The starting design is an antibody Fv that sits across a strand and several loops of a bacterial DUF370 domain-containing protein. Structures and binding effects alike come from computation, and none has been measured.

Target: MYLHLGNNYVIKNSEIIGIFDIRNKRTNLYRLFLKPQLGTSKVLDLTDAYPPASCIVTSDKIILSGISSKTLMNR

Starting design: VH: QVQLVQSGAEVKKPGASVKVSCKASGYDFLGYYIHWVRQAPGQGLEWMGRIHPYDIPSKYAPRLQDRVTMTRDTSTSTVYMELSSLRSEDTAVYYCARRGWGESWSLDVWGQGTTVTVSS VL: DVVMTQSPLSLPVTLGQPASISCKSSQSLVHSRGYTLLNWFQQRPGQSPRRLIYKVSDRDSGVPDRFSGSGSGTDFTLKISRVEAEDVGVYYCMQNYDHPWTFGQGTRLEIK

Structure prediction before any mutation:
């Protein structure tokens, strides 16, 4: 029922709209959806010392995780 | 216009505690980690830890974790660093700094510093 | 902890001449995705530190192009092509690869 996103943060699977790979910054997902929202309260960054690998979209937040989308989706 | 403004200088005796404030303005406070870095007189910089203004556990440097606590007040866009059981070697300038976004993940905006002097 | 070692610790320079500061890390700062997590900060006398360079070579906004960073893995260099009077201060490298984040000892640049 719960997914660990790193940094001791867990979320209910039912809250997840999508999990996306954001490592390629040239994609439309990164450039048009994610980048304009960086540095706002809509984005919860769970990465401490590393660039984010994935974003997890919920109804009210975009969560950045250092865990790859492939790893998160194998649960 | 992005600013971090810290509380004024403090003079403390050994064994006391100090609580330094850092008020953020000009950006979305909830979107950024705040780090604390100190600098003893004539010395280099020492990372103390960091706090997220949202509900994420703080992380502290291992050397300080038993004595340092970081808190925040979202209604005033302010973070606090409290250091307890003060010793003379804690005499330093204490800085708050914001972690930048994008590709850097490093400290892009710094407060003006707060001098804490610990003497008997 | 990652140990950051700077040299020289004191750097007297004639105005208009180049300056070069070395920084070495005790382990690789290369993230698995190819980023190298090394930064340079300038602290002018009596001021807070200011970020100059991140990711080895990327200049921060408003930093003059006479400042350049280079290096790979564990060995890094900050260069100032022509030193100006306003460049006096202490320069720190910092790794943001792993907690705790650590700084070099600092290099004091002075005009001789």
């Amino acid at each position: 029922m719960y997914l660990h996103l790193g940094n001791n943060y867990v979320i209910k699977n039912s809250e997840i709209i999508g999990i996306f790979d954001i490592r390629n910054k040239r994609t439309n997902l990164y450039r048009l959806f994610l980048k304009p929202q960086l540095g706002t309260s809509k984005v919860l960054d769970l990465t401490d010392a590393y660039p984010p690998a994935s974003c997890i979209v919920t109804s009210d937040k975009i969560i950045l995780s250092g865990i790859s989308s492939k790893t998160l989706m194998n649960r | 216009q992005v600013q971090l403004v810290q509380s004024g200088a403090e003079v403390k005796k050994p064994g006391a505690s100090v609580k330094v404030s850092c008020k953020a303005s000009g950006y979305d406070f909830l979107g950024y980690y705040i780090h604390w870095v100190r600098q003893a007189p004539g010395q280099g910089l020492e990372w103390m830890g960091r706090i997220h203004p949202y509900d994420i556990p703080s992380k502290y440097a291992p050397r300080l974790q038993d004595r340092v606590t970081m808190t925040r007040d979202t209604s005033t866009s302010t973070v606090y660093m409290e250091l307890s059981s003060l010793r003379s070697e804690d005499t330093a300038v204490y800085y708050c700094a914001r972690r930048g976004w994008g590709e850097s993940w490093s400290l892009d905006v710094w407060g003006q510093g707060t001098t804490v002097t610990v003497s008997s | 902890d990652v140990v950051m070692t700077q040299s020289p610790l004191s750097l007297p320079v004639t105005l208009g001449q180049p300056a070069s500061i070395s920084c070495k890390s005790s382990q690789s700062l290369v993230h698995s995705r190819g980023y190298t997590l090394l930064n340079w900060f300038q602290q002018r006398p009596g001021q807070s530190p200011r970020r100059l360079i991140y990711k080895v070579s990327d200049r921060d906004s408003g930093v003059p192009d006479r400042f350049s960073g280079s290096g790979s893995g564990t060995d890094f260099t900050l260069k100032i092509s022509r030193v100006e009077a306003e460049d006096v201060g202490v320069y720190y490298c910092m790794q943001n690869y792993d907690h705790p984040w650590t700084f070099g000892q600092g290099t004091r640049l002075e005009i001789k």

Binder residues carry H: or L: for the heavy or light chain, and target residues have no prefix. Numbering is sequential along each chain.

The heavy chain covers the stretch from Leu38 to Asp48, where H:Arg99 forms a salt bridge with Asp45, and H:Arg50 and H:Lys59 pair with Asp48. Next door, the light chain rests on Tyr50 and Pro51. Each mutant is built on the best design so far and compared with it.

The first mutant combines L:H31D and L:R33E in CDR-L1. L:His31 lies against Tyr50 and Pro51, while L:Arg33 hydrogen-bonds to the backbone of Pro51 and Pro52, close to the like-charged Arg23. Predicted binding is reduced. The complex cannot be modelled reliably, so contacts offer no explanation.

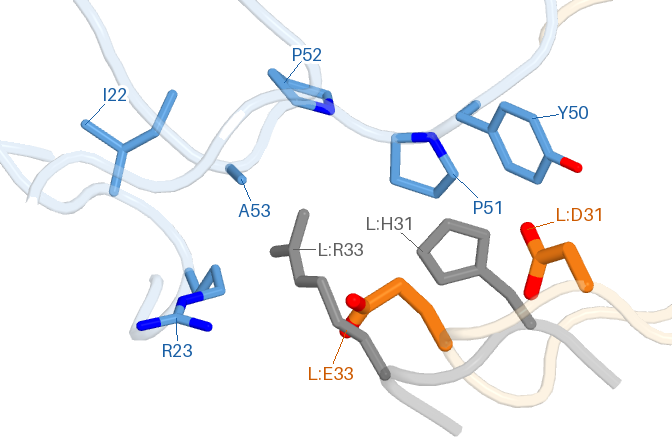
L:H31D and L:R33E near Arg23, Tyr50 and Pro51, with old side chains gray, new ones orange and target residues blue. Each close-up shows one of several predicted models, with close polar atoms joined by dashes; the description keeps to bonds found in a majority of the models.

The next mutant puts L:R33E with H:E103D and L:Y97L. H:Glu103 forms a salt bridge with Lys25, and L:Tyr97 meets Tyr50 through packing and a backbone hydrogen bond. Predicted binding is essentially unchanged, and the starting design stays. H:Asp103 keeps the bridge, L:Leu97 only grazes Ala49, and L:Glu33 touches Arg23 but loses the backbone bonds. Relief of charge repulsion may offset the lost contacts.

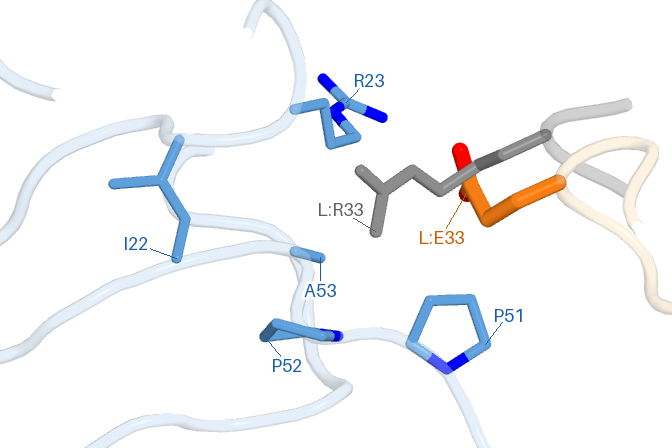
L:R33E beside Arg23, Pro51 and Pro52.

H:G102D and L:H99F change both CDR3 loops. H:Gly102 has no lasting contact, and L:His99 leans on Asp48. This mutant ranks higher, and both swaps are carried forward. H:Asp102 brushes Lys25, and L:Phe99 still leans on Asp48. A loose charge attraction or a better-fitting ring could be responsible, though the contacts hardly change.

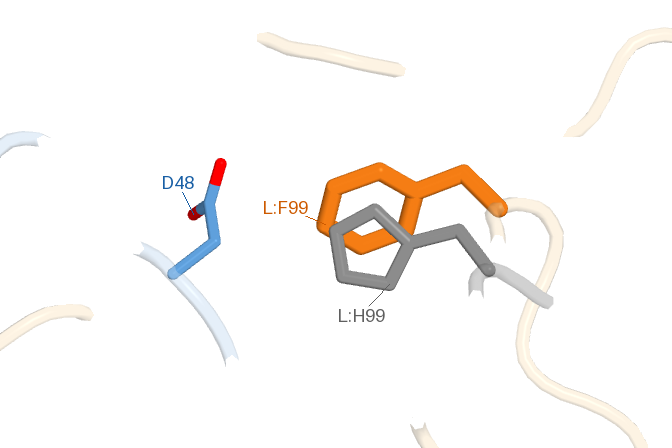
L:H99F next to Asp48.

H:Y32W and H:R99S replace a tyrosine resting on Gly39 and the arginine that holds Asp45 and the Asp48 backbone. The pair is predicted to be severely damaging. No dependable structure emerges, but serine cannot form a salt bridge, so leaving Asp45 unpaired is a plausible cause.

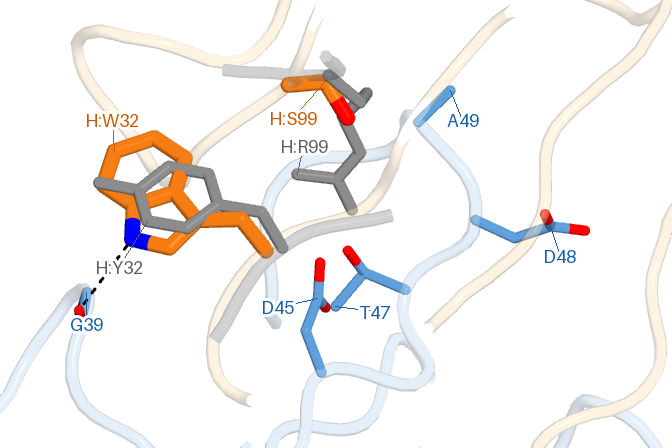
H:R99S and H:Y32W with Gly39, Asp45 and Asp48.

H:D102E, L:F99H and L:W101L alter residues that touch Lys25 (faintly), Asp48 and Ala49, respectively. The result is a poorer predicted binder. L:His99 stays against Asp48, but H:Glu102 and L:Leu101 make no stable contact. Undoing the earlier swaps and removing the tryptophan's bulk from Ala49 could each contribute.

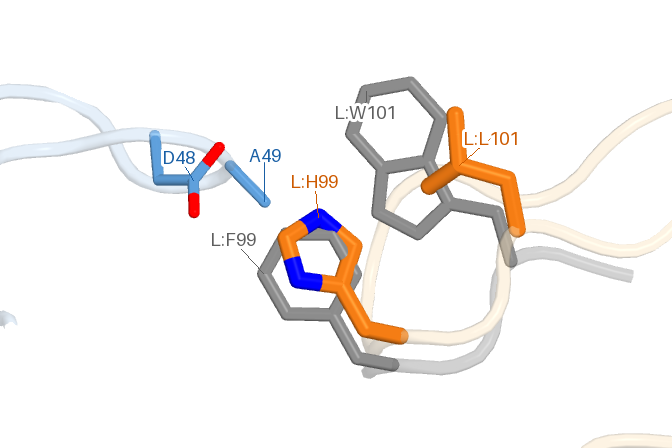
L:F99H and L:W101L beside Asp48 and Ala49.

Next come H:H52N, H:Y54Q and L:L37F. H:His52 skims Leu44 and Asp45, H:Tyr54 lies on Leu44 and Lys61, and L:Leu37 just reaches Ala49. Predicted binding is improved, making this the best design so far. H:Asn52 hydrogen-bonds to the Asp45 backbone, H:Gln54 bonds to the Val43 backbone and Lys61 while still touching Leu44, and L:Phe37 settles on Pro51. Amides suit a strand's exposed backbone and aromatic rings suit proline, so the gain may be shared.

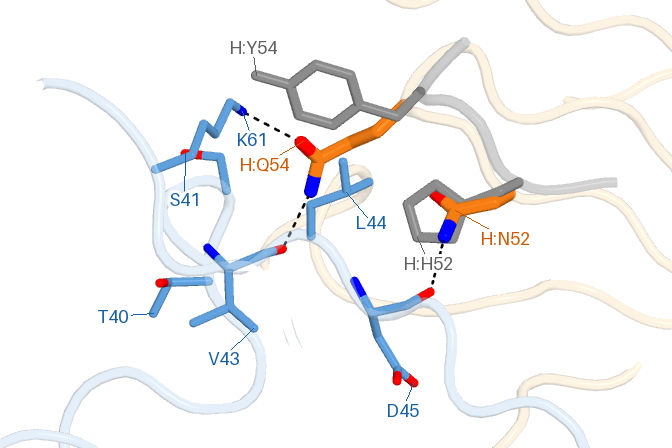
H:Y54Q and H:H52N with Val43, Leu44, Asp45 and Lys61.

Another mutant carries H:Y33R, H:I56S and L:Y35W. H:Tyr33 touches Asp45 and bonds to its backbone, H:Ile56 covers Leu44 and Leu46, and L:Tyr35 rests on Pro51. It ranks far lower. H:Arg33 gains a salt bridge to Asp45 and L:Trp35 reaches Lys25, but H:Ser56 scarcely meets the leucines. H:Arg99 also loses its bond to Asp48, and L:Arg33 lets go of Pro51. Lost hydrophobic cover and disturbed neighbours probably outweigh the new bridge.

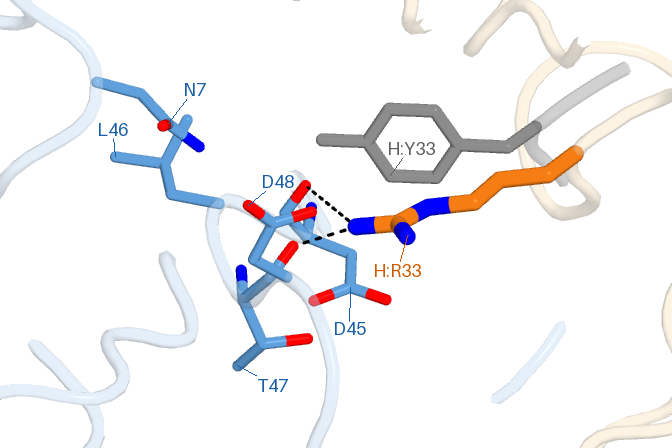
H:Y33R near Asp45, Thr47 and Asp48.

With H:L30Y, H:G31R and L:Y97N, the swaps fall on a leucine touching Ser41, a glycine skimming Gly39 through Ser41, and a tyrosine that now only grazes Ala49. Together they are expected to hurt badly. H:Arg31 presses on Gly39, while H:Tyr30 and L:Asn97 find no steady partner, and H:Asp28 loses Thr40 and Ser41. The extra bulk may push CDR-H1 off this loop.

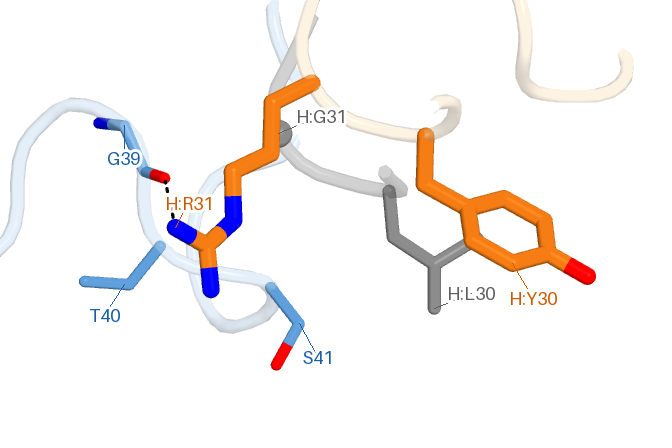
H:G31R and H:L30Y facing Gly39, Thr40 and Ser41.

H:D28N, H:Y33F and H:I56V each alter a single chemical group. H:Asp28 touches Thr40 and bonds to the Ser41 backbone, H:Tyr33 bonds to the Asp45 backbone, and H:Ile56 spans Leu44 and Leu46. Predicted binding is reduced. Both hydrogen bonds disappear, and H:Val56 reaches only Leu46. Phenylalanine lacks tyrosine's hydroxyl and valine is a carbon short of isoleucine, so small losses probably add up.

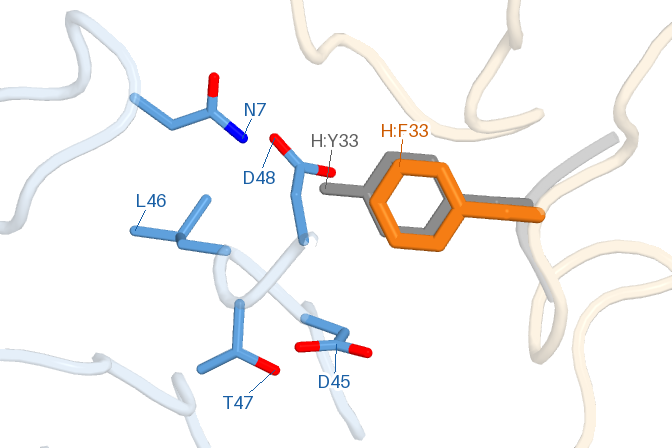
H:Y33F beside Asp45, Leu46 and Thr47.

H:G31P, H:N52V and L:Y97R replace the glycine near Gly39, the asparagine bonded to the Asp45 backbone, and the tyrosine near Ala49. This is a much poorer predicted binder. H:Pro31 sits on Gly39 and Thr40, and L:Arg97 brushes Tyr50, but H:Val52 disengages and H:Gln54 loses its bond to Lys61. Valine has no polar group to offer the strand, and proline may strain CDR-H1.

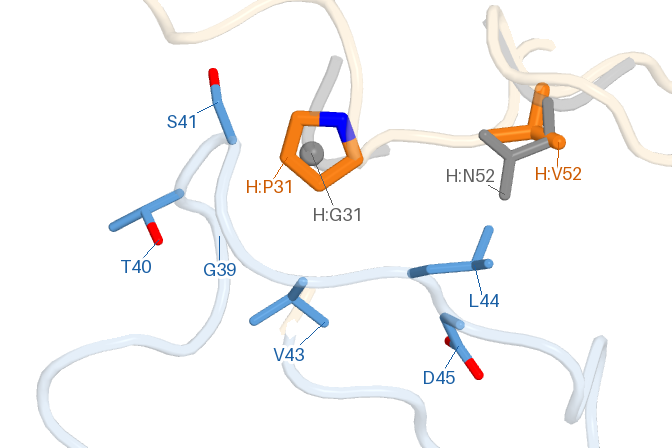
H:G31P and H:N52V with Gly39, Thr40, Leu44 and Asp45.

The following mutant has H:W101L, H:E103D and L:H31N. H:Trp101 spreads over Leu38, Gly39, Asp45 and Leu64, H:Glu103 pairs with Lys25, and L:His31 touches Tyr50 and Pro51. The swaps are predicted to be tolerated, but bring no gain and are not kept. H:Leu101 retains Leu38 and Gly39, H:Asp103 the salt bridge, and L:Asn31 Tyr50. H:Asn52 loses its backbone bond, H:Arg99 shifts its own from Asp48 to Thr47, and H:Trp105 picks up Tyr50, which may compensate.

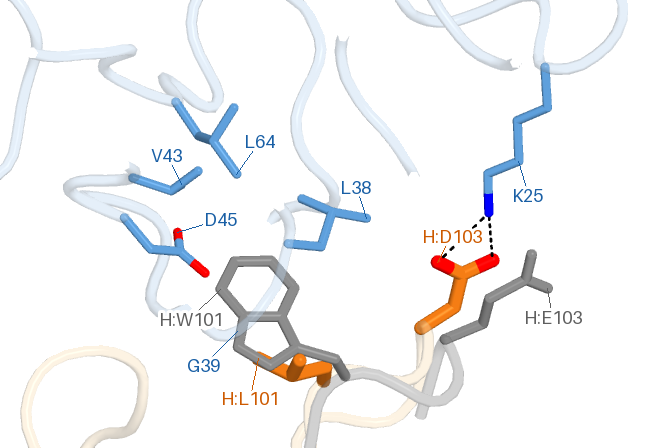
H:W101L and H:E103D among Lys25, Leu38, Gly39 and Leu64.

H:D28T, H:Y32R and L:Y35N change the aspartate bonded to Ser41 and the tyrosines lying on Gly39 and Pro51. Predicted binding is sharply reduced. H:Thr28 keeps its packing without the hydrogen bond, while H:Arg32 and L:Asn35 hardly reach their partners. Flat rings seem to cover glycine and proline better than these polar replacements do.

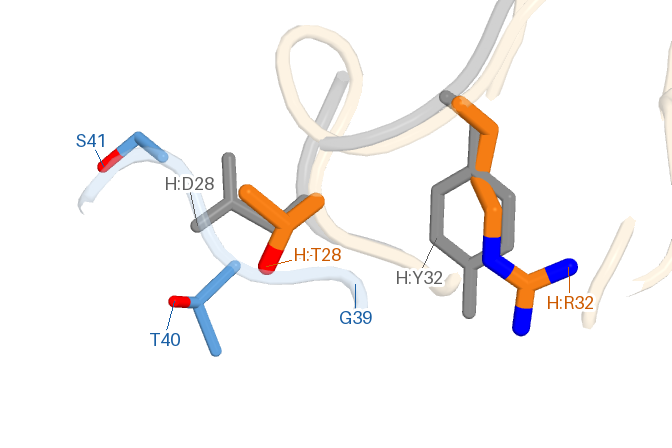
H:D28T and H:Y32R near Gly39, Thr40 and Ser41.

H:L30N and H:N52K swap the leucine on Ser41 and the asparagine on the Asp45 backbone. The mutant ranks far lower. H:Asn30 still touches Ser41, but H:Lys52 only skims Asp45, forming no salt bridge, and H:Gln54 loses its bond to Lys61. Lysine may be too long for this spot, despite its complementary charge.

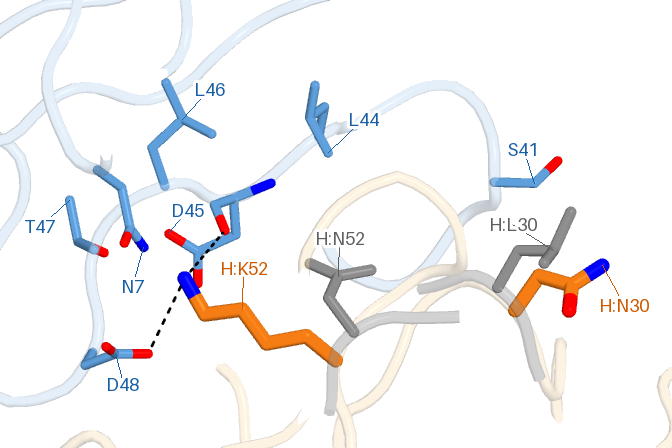
H:N52K and H:L30N with Ser41, Leu44 and Asp45.

H:G31N, H:R50Q and L:Y35L involve the glycine beside Gly39, an arginine paired with Asp48, and the tyrosine on Pro51. They are predicted to be highly damaging. The modelled placement is too uncertain to show contacts, though glutamine cannot preserve the salt bridge, which may be part of the cost.

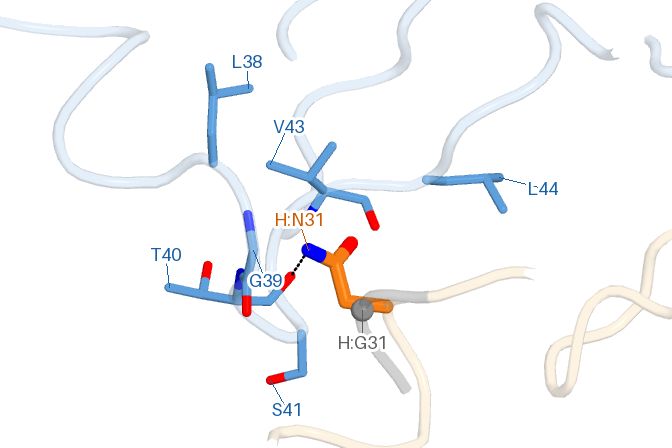
H:G31N beside Gly39, Thr40 and Ser41.

H:G31A, H:K59E and L:F99M change the same glycine, the lysine paired with Asp48, and the phenylalanine resting against Asp48. The combination is expected to hurt. H:Ala31 meets Gly39 and Thr40, and L:Met99 stays on Asp48, but H:Glu59 falls out of contact and H:Asn52 loses its backbone bond. Reversing a charge beside Asp48 is a likely contributor.

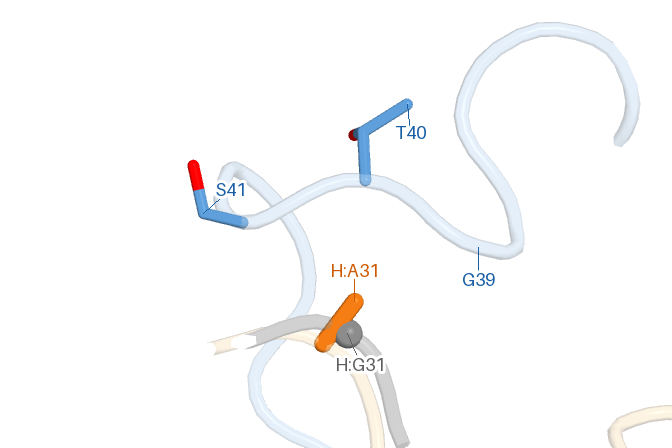
H:G31A facing Gly39, Thr40 and Ser41.

The best design overall carries H:H52N, H:Y54Q, H:G102D, L:L37F and L:H99F. It is a far better predicted binder than the start, with an interface modelled at moderate confidence.

Final design: VH: QVQLVQSGAEVKKPGASVKVSCKASGYDFLGYYIHWVRQAPGQGLEWMGRINPQDIPSKYAPRLQDRVTMTRDTSTSTVYMELSSLRSEDTAVYYCARRGWDESWSLDVWGQGTTVTVSS VL: DVVMTQSPLSLPVTLGQPASISCKSSQSLVHSRGYTFLNWFQQRPGQSPRRLIYKVSDRDSGVPDRFSGSGSGTDFTLKISRVEAEDVGVYYCMQNYDFPWTFGQGTRLEIK

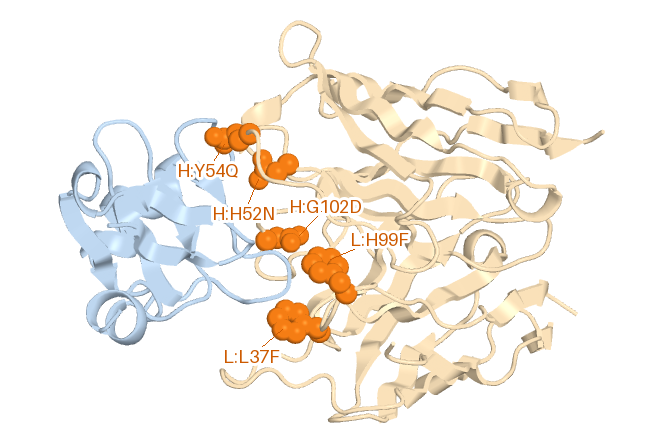
The final complex, with the target pale blue, the binder pale orange and side chains that differ from the start as orange spheres.

Because the swaps came in groups, the lessons for single positions are inferences. The predictions favor positive charges at H:Arg99, H:Arg50 and H:Lys59 to meet Asp45 and Asp48, and an acid of either length at H:103 for Lys25. Along the strand, they favor amides at H:52 and H:54, the hydroxyl of H:Tyr33, and hydrophobic H:Ile56 over Leu44 and Leu46. They also favor aromatic rings at H:32 against Gly39, at L:35 and L:37 against Pro51, and at L:99 against Asp48, with H:Asp28 and H:Leu30 holding Ser41.

H:101 appears able to take a smaller hydrophobic side chain, whereas every mutant replacing H:Gly31 ranks lower. On these predictions, avoid crowding CDR-H1, putting valine or lysine at H:52, trimming H:Ile56, or removing the positive charges that face the target's two aspartates.